Researcher: The binder covers an exposed strand edge and a neighboring hydrophobic patch of helices on its target, a bacterial HTH arsR-type domain-containing protein.

The target sequence is: MAPREHAHPALCDVELVTVLSALAEPTRLRIVRMLAAMEGERAWKDIDLPIAQSTLSHHLKILRNAGLVHNRSEGTRCFISLRDDELESRFPGLLESVLSCGDGLAPEGTRDA

The starting minibinder, 79 residues long, is: QHSYSFEQIHAKKVTLKDGTEIDARLFKETRISDGVKRVRLIFAIGGAKNADSPETQEDFMNAMLMLLAEAAARKKAAQ

A model of the two together, with the target as the first chain:
Amino acid sequence: MAPREHAHPALCDVELVTVLSALAEPTRLRIVRMLAAMEGERAWKDIDLPIAQSTLSHHLKILRNAGLVHNRSEGTRCFISLRDDELESRFPGLLESVLSCGDGLAPEGTRDA
Amino acid sequence: QHSYSFEQIHAKKVTLKDGTEIDARLFKETRISDGVKRVRLIFAIGGAKNADSPETQEDFMNAMLMLLAEAAARKKAAQ
Repeated sequence: MAPREHAHPALCDVELVTVLSALAEPTRLRIVRMLAAMEGERAWKDIDLPIAQSTLSHHLKILRNAGLVHNRSEGTRCFISLRDDELESRFPGLLESVLSCGDGLAPEGTRDA
Repeated sequence: QHSYSFEQIHAKKVTLKDGTEIDARLFKETRISDGVKRVRLIFAIGGAKNADSPETQEDFMNAMLMLLAEAAARKKAAQ
């Protein structure tokens, strides 16, 4: 296959658990939120991203394989977009719910009873 | 209705692991065609020694993440 083209799944072939698993990691969730904020008019929530980790290509691969992003590289240019219309068609309301919550990491456990 | 826009969102000089400085730039491209809006982010890197090596590709991806995070922080601060 073409060495510079990434395979992107048809969303009809993607299971919900694959999408949820891709979002169940703080860096990937923040990447999705940052993409949504830059592409649309949504307010940013909890967009500080740790600098130290050097595994971005790994995270983009997971997001791509889950159908969350289109990602293509051409030499020194990289193109990234959310597949938001396709995701809405396949999983109505899912992406909007994820983007509407803060970073989604409220403390677990009981602070009161 | 058809329209096209292309704007630079952010730019930063980034030092790669081998000490090379690169110009990392982030653009937003918006196309509207027949009522369908398509947006993509375009990261462009200038000054790289070897764009095809695995090490250079990883450094580009890290620079893109840093650039995206800074652009998002600047947009939040402007609200």

Modeller: The binder's third strand pairs with that edge, and its helix lies over the patch. All structures and binding outcomes here come from computation, not measurement. Each round modifies the best design so far, called the reference.

Researcher: What does Ile9→Leu do in the binder's first strand?

Modeller: Predicted binding is essentially unchanged, so the start remains the reference. Both side chains rest against target Met38, which appears to accept either hydrophobic shape.

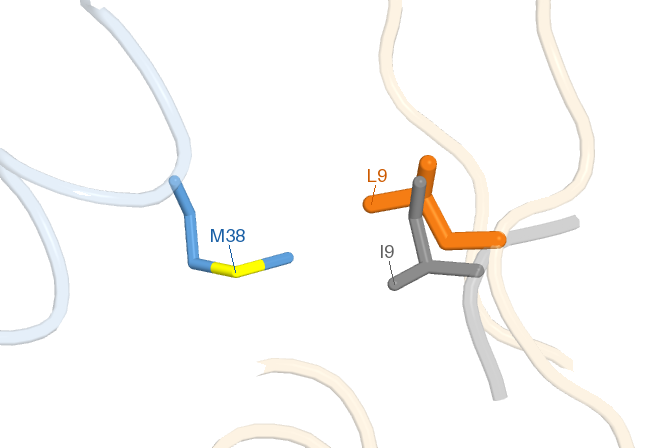
Ile9→Leu beside target Met38, with the old side chain gray, the new one orange and the target residue blue. Only one of the repeated predictions is pictured each time, with dashes for its possible hydrogen bonds; only those that persist from model to model count as bonds in the text.

Researcher: And Lys75→Leu, in the binder's helix?

Modeller: Predicted affinity is far lower. Lysine hydrogen-bonds to the backbone of target Ala37 and Gly40, where a helix ends. Leucine's side chain cannot do that, which may be why the variant has no reliable docked position.

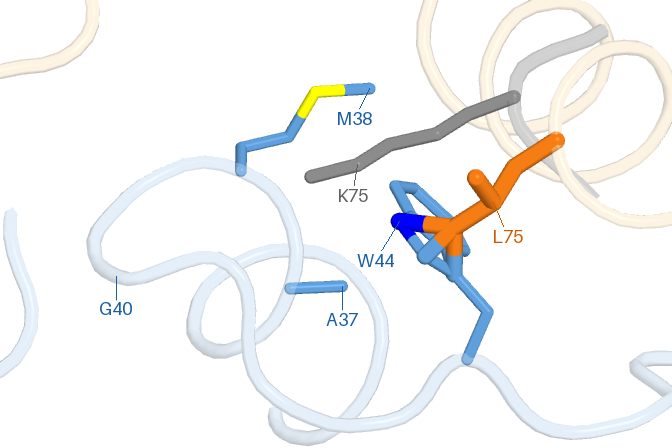
Lys75→Leu with target Ala37, Met38, Gly40 and Trp44.

Researcher: How about Arg40→Ser + Met64→Leu?

Modeller: The pair ranks far lower. In the reference, the binder's strand residue Arg40 lies against target Phe79, and its helix residue Met64 against target Cys78. The variant's placement is uncertain, and this round cannot separate the two effects.

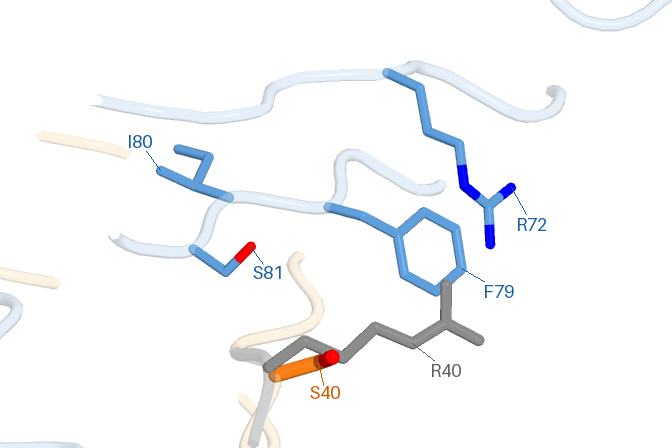
Arg40→Ser with target Arg72, Phe79, Ile80 and Ser81.

Researcher: What comes of Ile42→Lys + Glu58→His?

Modeller: Predicted binding is sharply reduced, with no dependable pose. Binder Ile42 meets target Phe79 from the strand, while Glu58 on the binder's helix only grazes target Thr55 and Ser57. Charging a hydrophobic contact could be costly, but neither mutation is isolated.

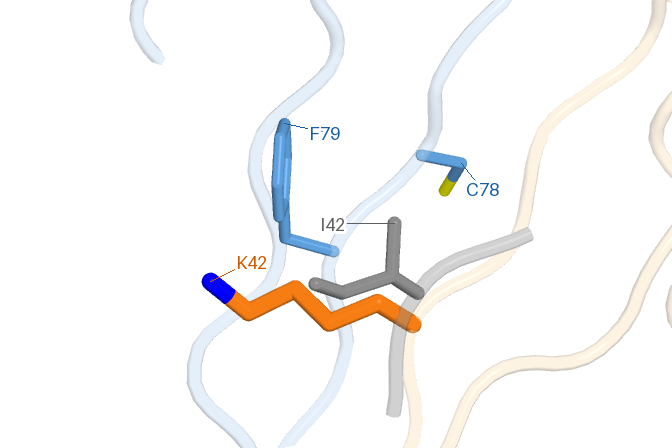
Ile42→Lys overlaid on the earlier pose, with target Cys78 and Phe79.

Researcher: Does Asn62→Thr matter?

Modeller: It ranks about level and is not kept. This helix position goes from brushing target residues Gln53 through Leu56 to having no stable contact. Elsewhere, binder Lys76 reaches target Lys45 while some packing on target Glu39 and Trp44 disappears.

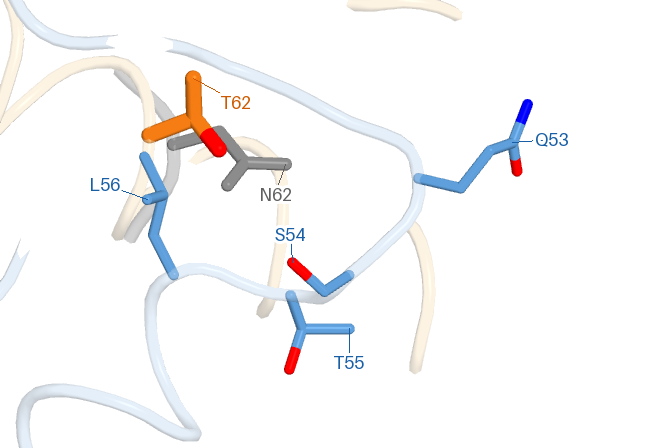
Asn62→Thr with target Gln53, Ser54, Thr55 and Leu56.

Researcher: What about Arg40→Val alone?

Modeller: That is computed to be strongly unfavorable, and the binder cannot be placed with confidence. Arginine's long side chain lies along target Phe79, and short, branched valine probably cannot cover the ring as well.

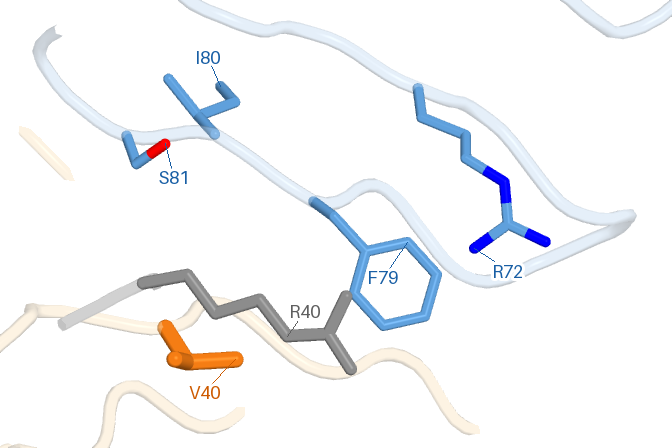
Arg40→Val overlaid on the earlier pose, with target Arg72, Phe79, Ile80 and Ser81.

Researcher: How does Ala44→Leu + Lys75→Asp fare?

Modeller: It ranks far lower, with no trustworthy pose. Binder Ala44, on the pairing strand, only skims target Thr76 and Arg77. Aspartate cannot donate lysine's hydrogen bonds to the target backbone, a plausible cause, though the leucine may contribute.

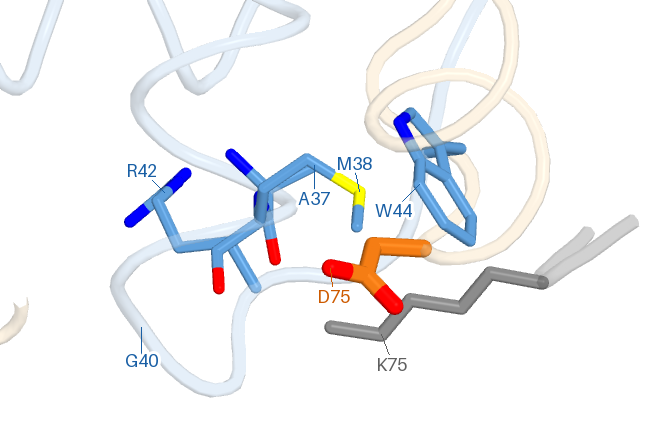
Lys75→Asp overlaid on the earlier pose, with target Ala37, Met38, Gly40, Arg42 and Trp44.

Researcher: And Ala44→Glu?

Modeller: Predicted affinity is higher, and this becomes the reference. Where alanine hardly reaches, glutamate lies against target Arg77 and forms a salt bridge, so complementary charge likely helps. Binder Ile42 also gains contact with that arginine, while binder Lys75 and Lys76 meet target Glu41 and Ala43, respectively.

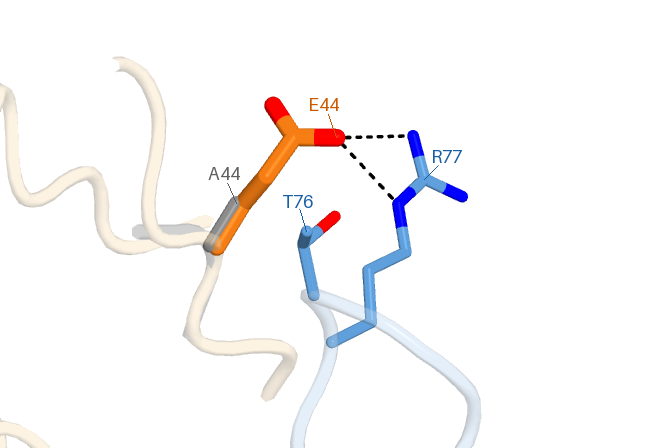
Ala44→Glu with target Thr76 and Arg77.

Researcher: What does Lys75→Gly do?

Modeller: It is expected to hurt greatly. Without a side chain, the position loses its hydrogen bonds to target Ala37 and Gly40 and its packing on target Ala37, Met38 and Glu41. Lysine seems to secure this end of the binder's helix.

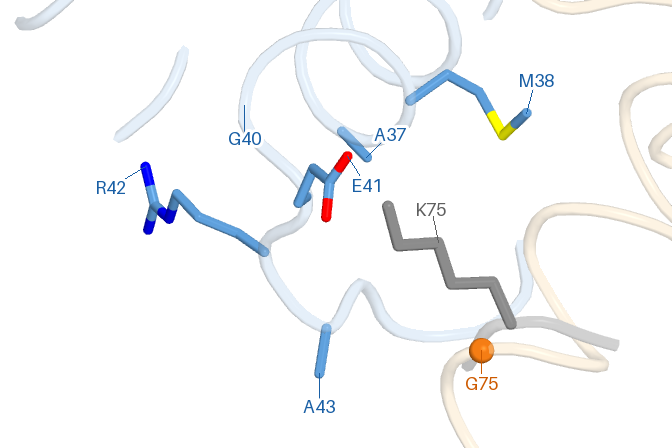
Lys75→Gly with target Ala37, Met38 and Gly40 through Ala43.

Researcher: And the charge reversal Glu44→Arg?

Modeller: Predicted affinity is much lower. The new side chain still touches target Arg77, but two neighboring positive charges replace the salt bridge. That suggests charge matters here beyond mere reach.

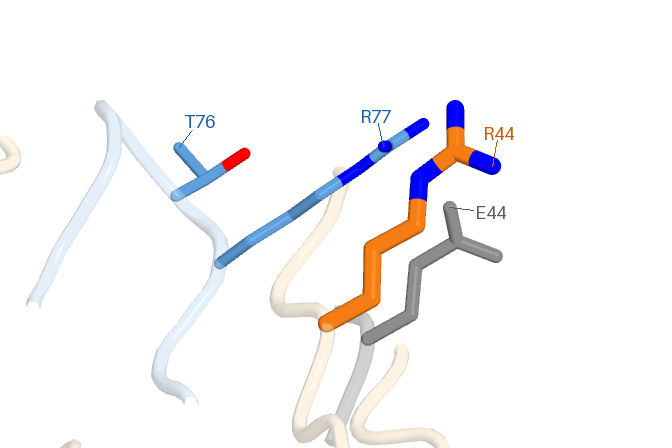
Glu44→Arg with target Thr76 and Arg77.

Researcher: What happens with Glu58→Phe + Leu68→Phe, both in the binder's helix?

Modeller: Together they rank far lower, leaving the pose unresolved. Binder Glu58 scarcely meets target Ser54, whereas binder Leu68 nestles against target Met34 and Leu35. A ring might crowd the latter site, but either mutation could be responsible.

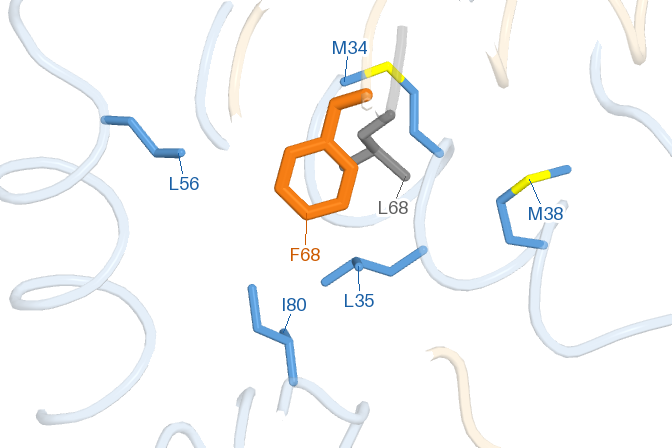
Leu68→Phe overlaid on the earlier pose, with target Met34, Leu35, Met38, Leu56 and Ile80.

Researcher: How about Leu41→Asn on the pairing strand?

Modeller: Predicted binding is greatly reduced. Leucine touches target Met38 and pairs its backbone with target Ile80. With asparagine, the binder shifts and the position hydrogen-bonds to target Met34 and Leu35 instead. A polar group apparently suits the original hydrophobic site poorly.

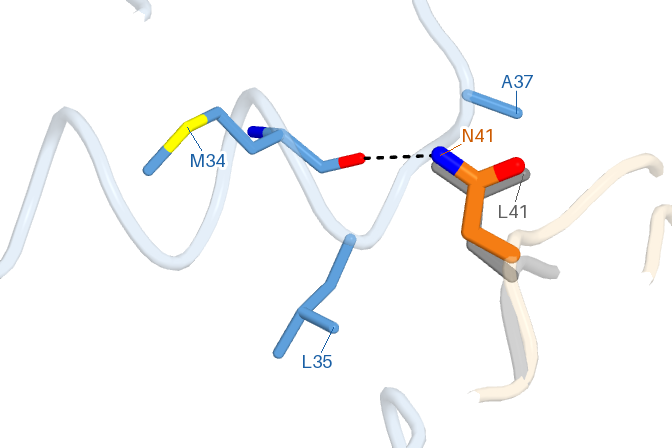
Leu41→Asn with target Met34, Leu35 and Ala37, the old binder overlaid on the new pose.

Researcher: Further along that strand, what about Phe43→Tyr?

Modeller: It is computed to be highly unfavorable. Backbone pairing with target Cys78 survives, but the ring now leans on that cysteine instead of target Ile80. The added hydroxyl may be hard to accommodate in nonpolar surroundings.

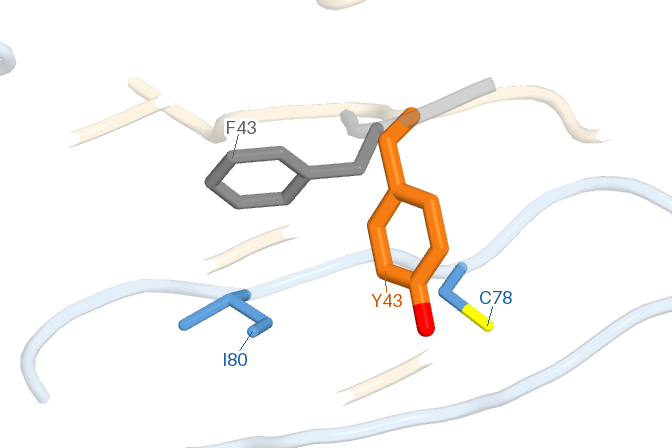
Phe43→Tyr with target Cys78 and Ile80.

Researcher: And Phe43→Ala?

Modeller: It ranks lower, though less severely than tyrosine. The backbone bond to target Cys78 remains, but this position's packing on target Ile80 is gone. Binder Met64 now touches that isoleucine, perhaps compensating in part.

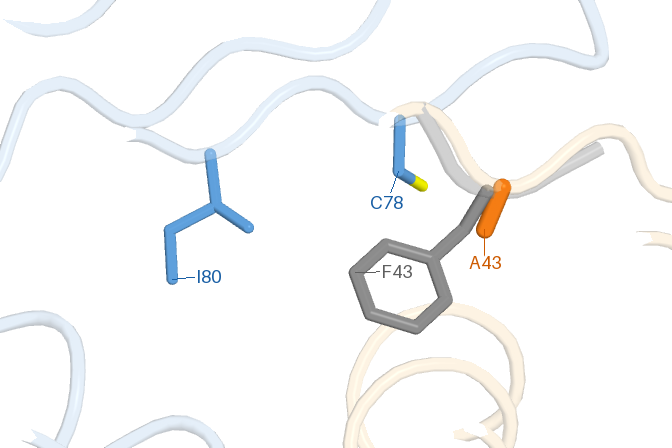
Phe43→Ala with target Cys78 and Ile80.

Researcher: What comes of Ser33→Val + Leu41→Phe?

Modeller: Predicted binding is improved, and both enter the reference. Phenylalanine keeps leucine's contacts and adds packing on target Leu35 and Ile80, while binder Phe43 moves from target Ile80 to Cys78. Position 33, in the binder's second strand, has no lasting target contact before or after. Fuller hydrophobic packing is a plausible explanation, but the credit belongs to the pair.

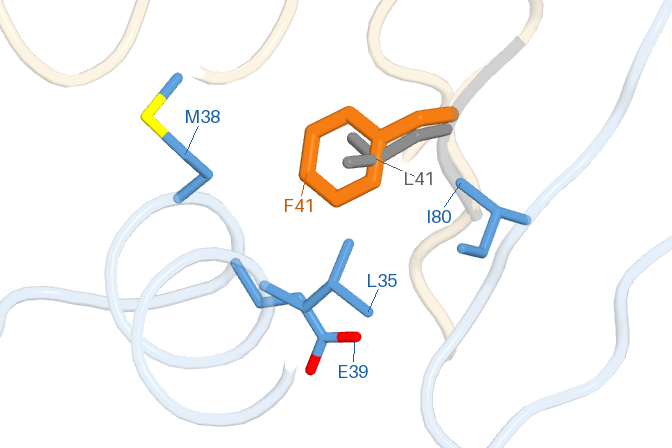
Leu41→Phe with target Leu35, Met38, Glu39 and Ile80.

Researcher: What does Pro54→Phe do, early in the binder's helix?

Modeller: Predicted affinity is far lower. Neither residue steadily touches the target, so direct contacts do not explain it. The effect may be indirect, since binder Glu44 loses its salt bridge and binder Phe41 its packing on target Ile80.

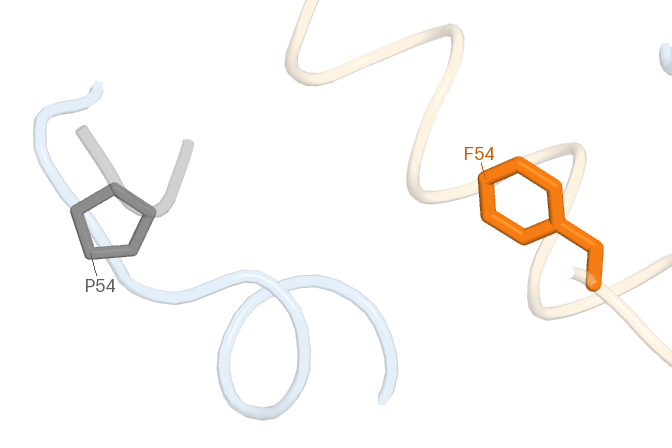
Pro54→Phe, the old binder overlaid on the new pose, with no target residue near enough to draw.

Researcher: How does Phe43→Trp compare?

Modeller: It ranks far below the reference. Both rings touch target Cys78, and the backbone bond persists, so the contacts offer no clear reason. Tryptophan may simply be too bulky.

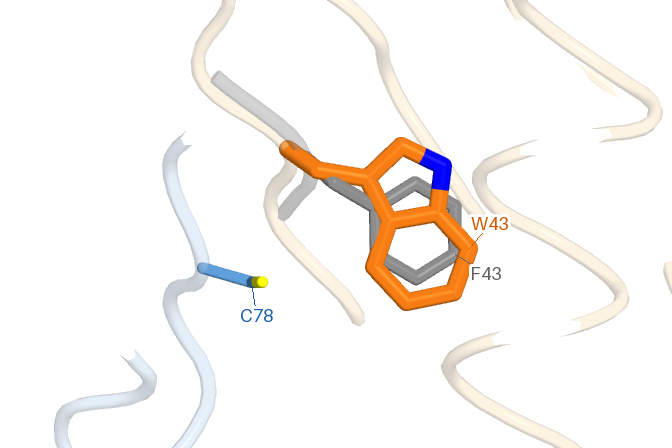
Phe43→Trp with target Cys78.

Researcher: And Ile45→Gly, at the end of the pairing strand?

Modeller: That is expected to help, and it joins the reference. Glycine retains the backbone hydrogen bond with target Thr76 but gives up isoleucine's packing there. Binder Phe60 now reaches that threonine, suggesting that removing the side chain makes room for it.

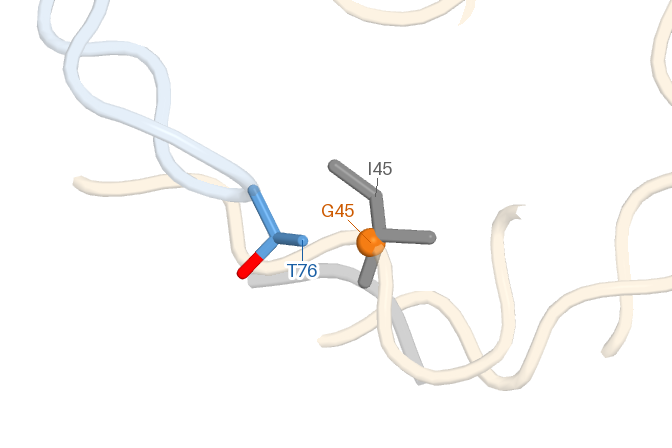
Ile45→Gly with target Thr76.

Researcher: What about Leu65→Phe in the binder's helix?

Modeller: Predicted affinity is about the same, so leucine stays. The ring keeps contact with target Ile31, Leu56 and Leu60 and adds Met34 and Ile80. However, binder Phe41 and Phe43 lose some packing, and binder Asn62 loses a hydrogen bond to target Ser57, possibly cancelling the gain.

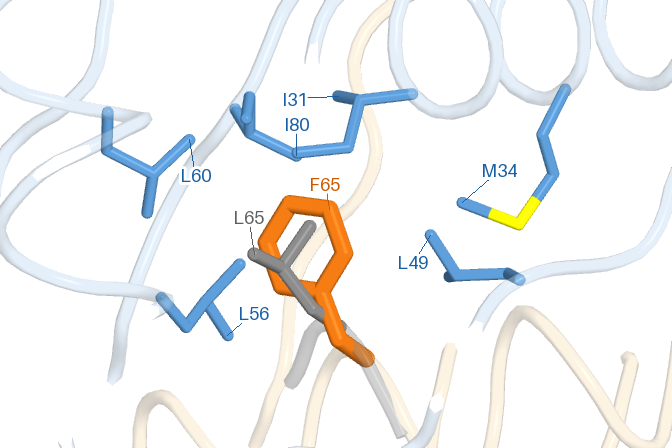
Leu65→Phe with target Ile31, Met34, Leu49, Leu56, Leu60 and Ile80.

Researcher: Which design ranks highest overall?

Modeller: The one carrying Ser33→Val + Leu41→Phe + Ala44→Glu + Ile45→Gly. It ranks far above the start, and its interface is predicted with confidence.

Its sequence is: QHSYSFEQIHAKKVTLKDGTEIDARLFKETRIVDGVKRVRFIFEGGGAKNADSPETQEDFMNAMLMLLAEAAARKKAAQ

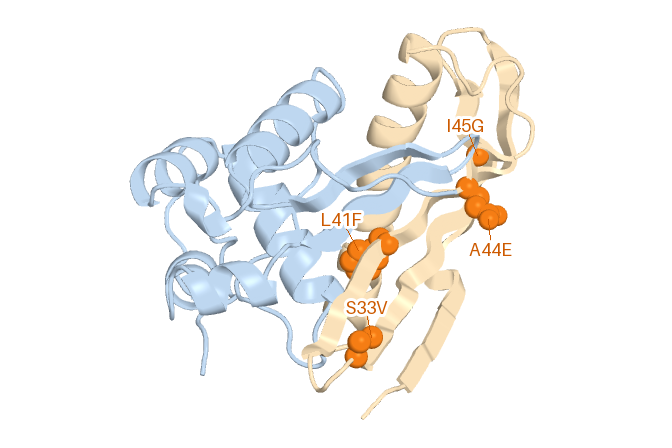
The final complex, with the target pale blue, the binder pale orange and side chains that differ from the start as orange spheres.

Researcher: So what does this target want from a binder?

Modeller: The predictions favor a strand whose positions 41, 43 and 45 pair with the backbone of target Ile80, Cys78 and Thr76. Along it, they prefer arginine at 40 against target Phe79, a large hydrophobe at 41, phenylalanine at 43, a negative charge at 44 facing target Arg77, and glycine at 45. The support for binder Phe41 comes only alongside Val33.

On the binder's helix, the favored design covers the hydrophobic patch with Met61, Met64, Leu65 and Leu68, and extra bulk at 65 brings no predicted gain. Lysine is preferred at 75, although in the final model it rests on target Met38 without its earlier hydrogen bonds.

For the binder, the predictions argue against a short side chain at 40, a polar one at 41, enlarging or removing the ring at 43, a positive charge at 44, phenylalanine in place of Pro54, and giving up Lys75.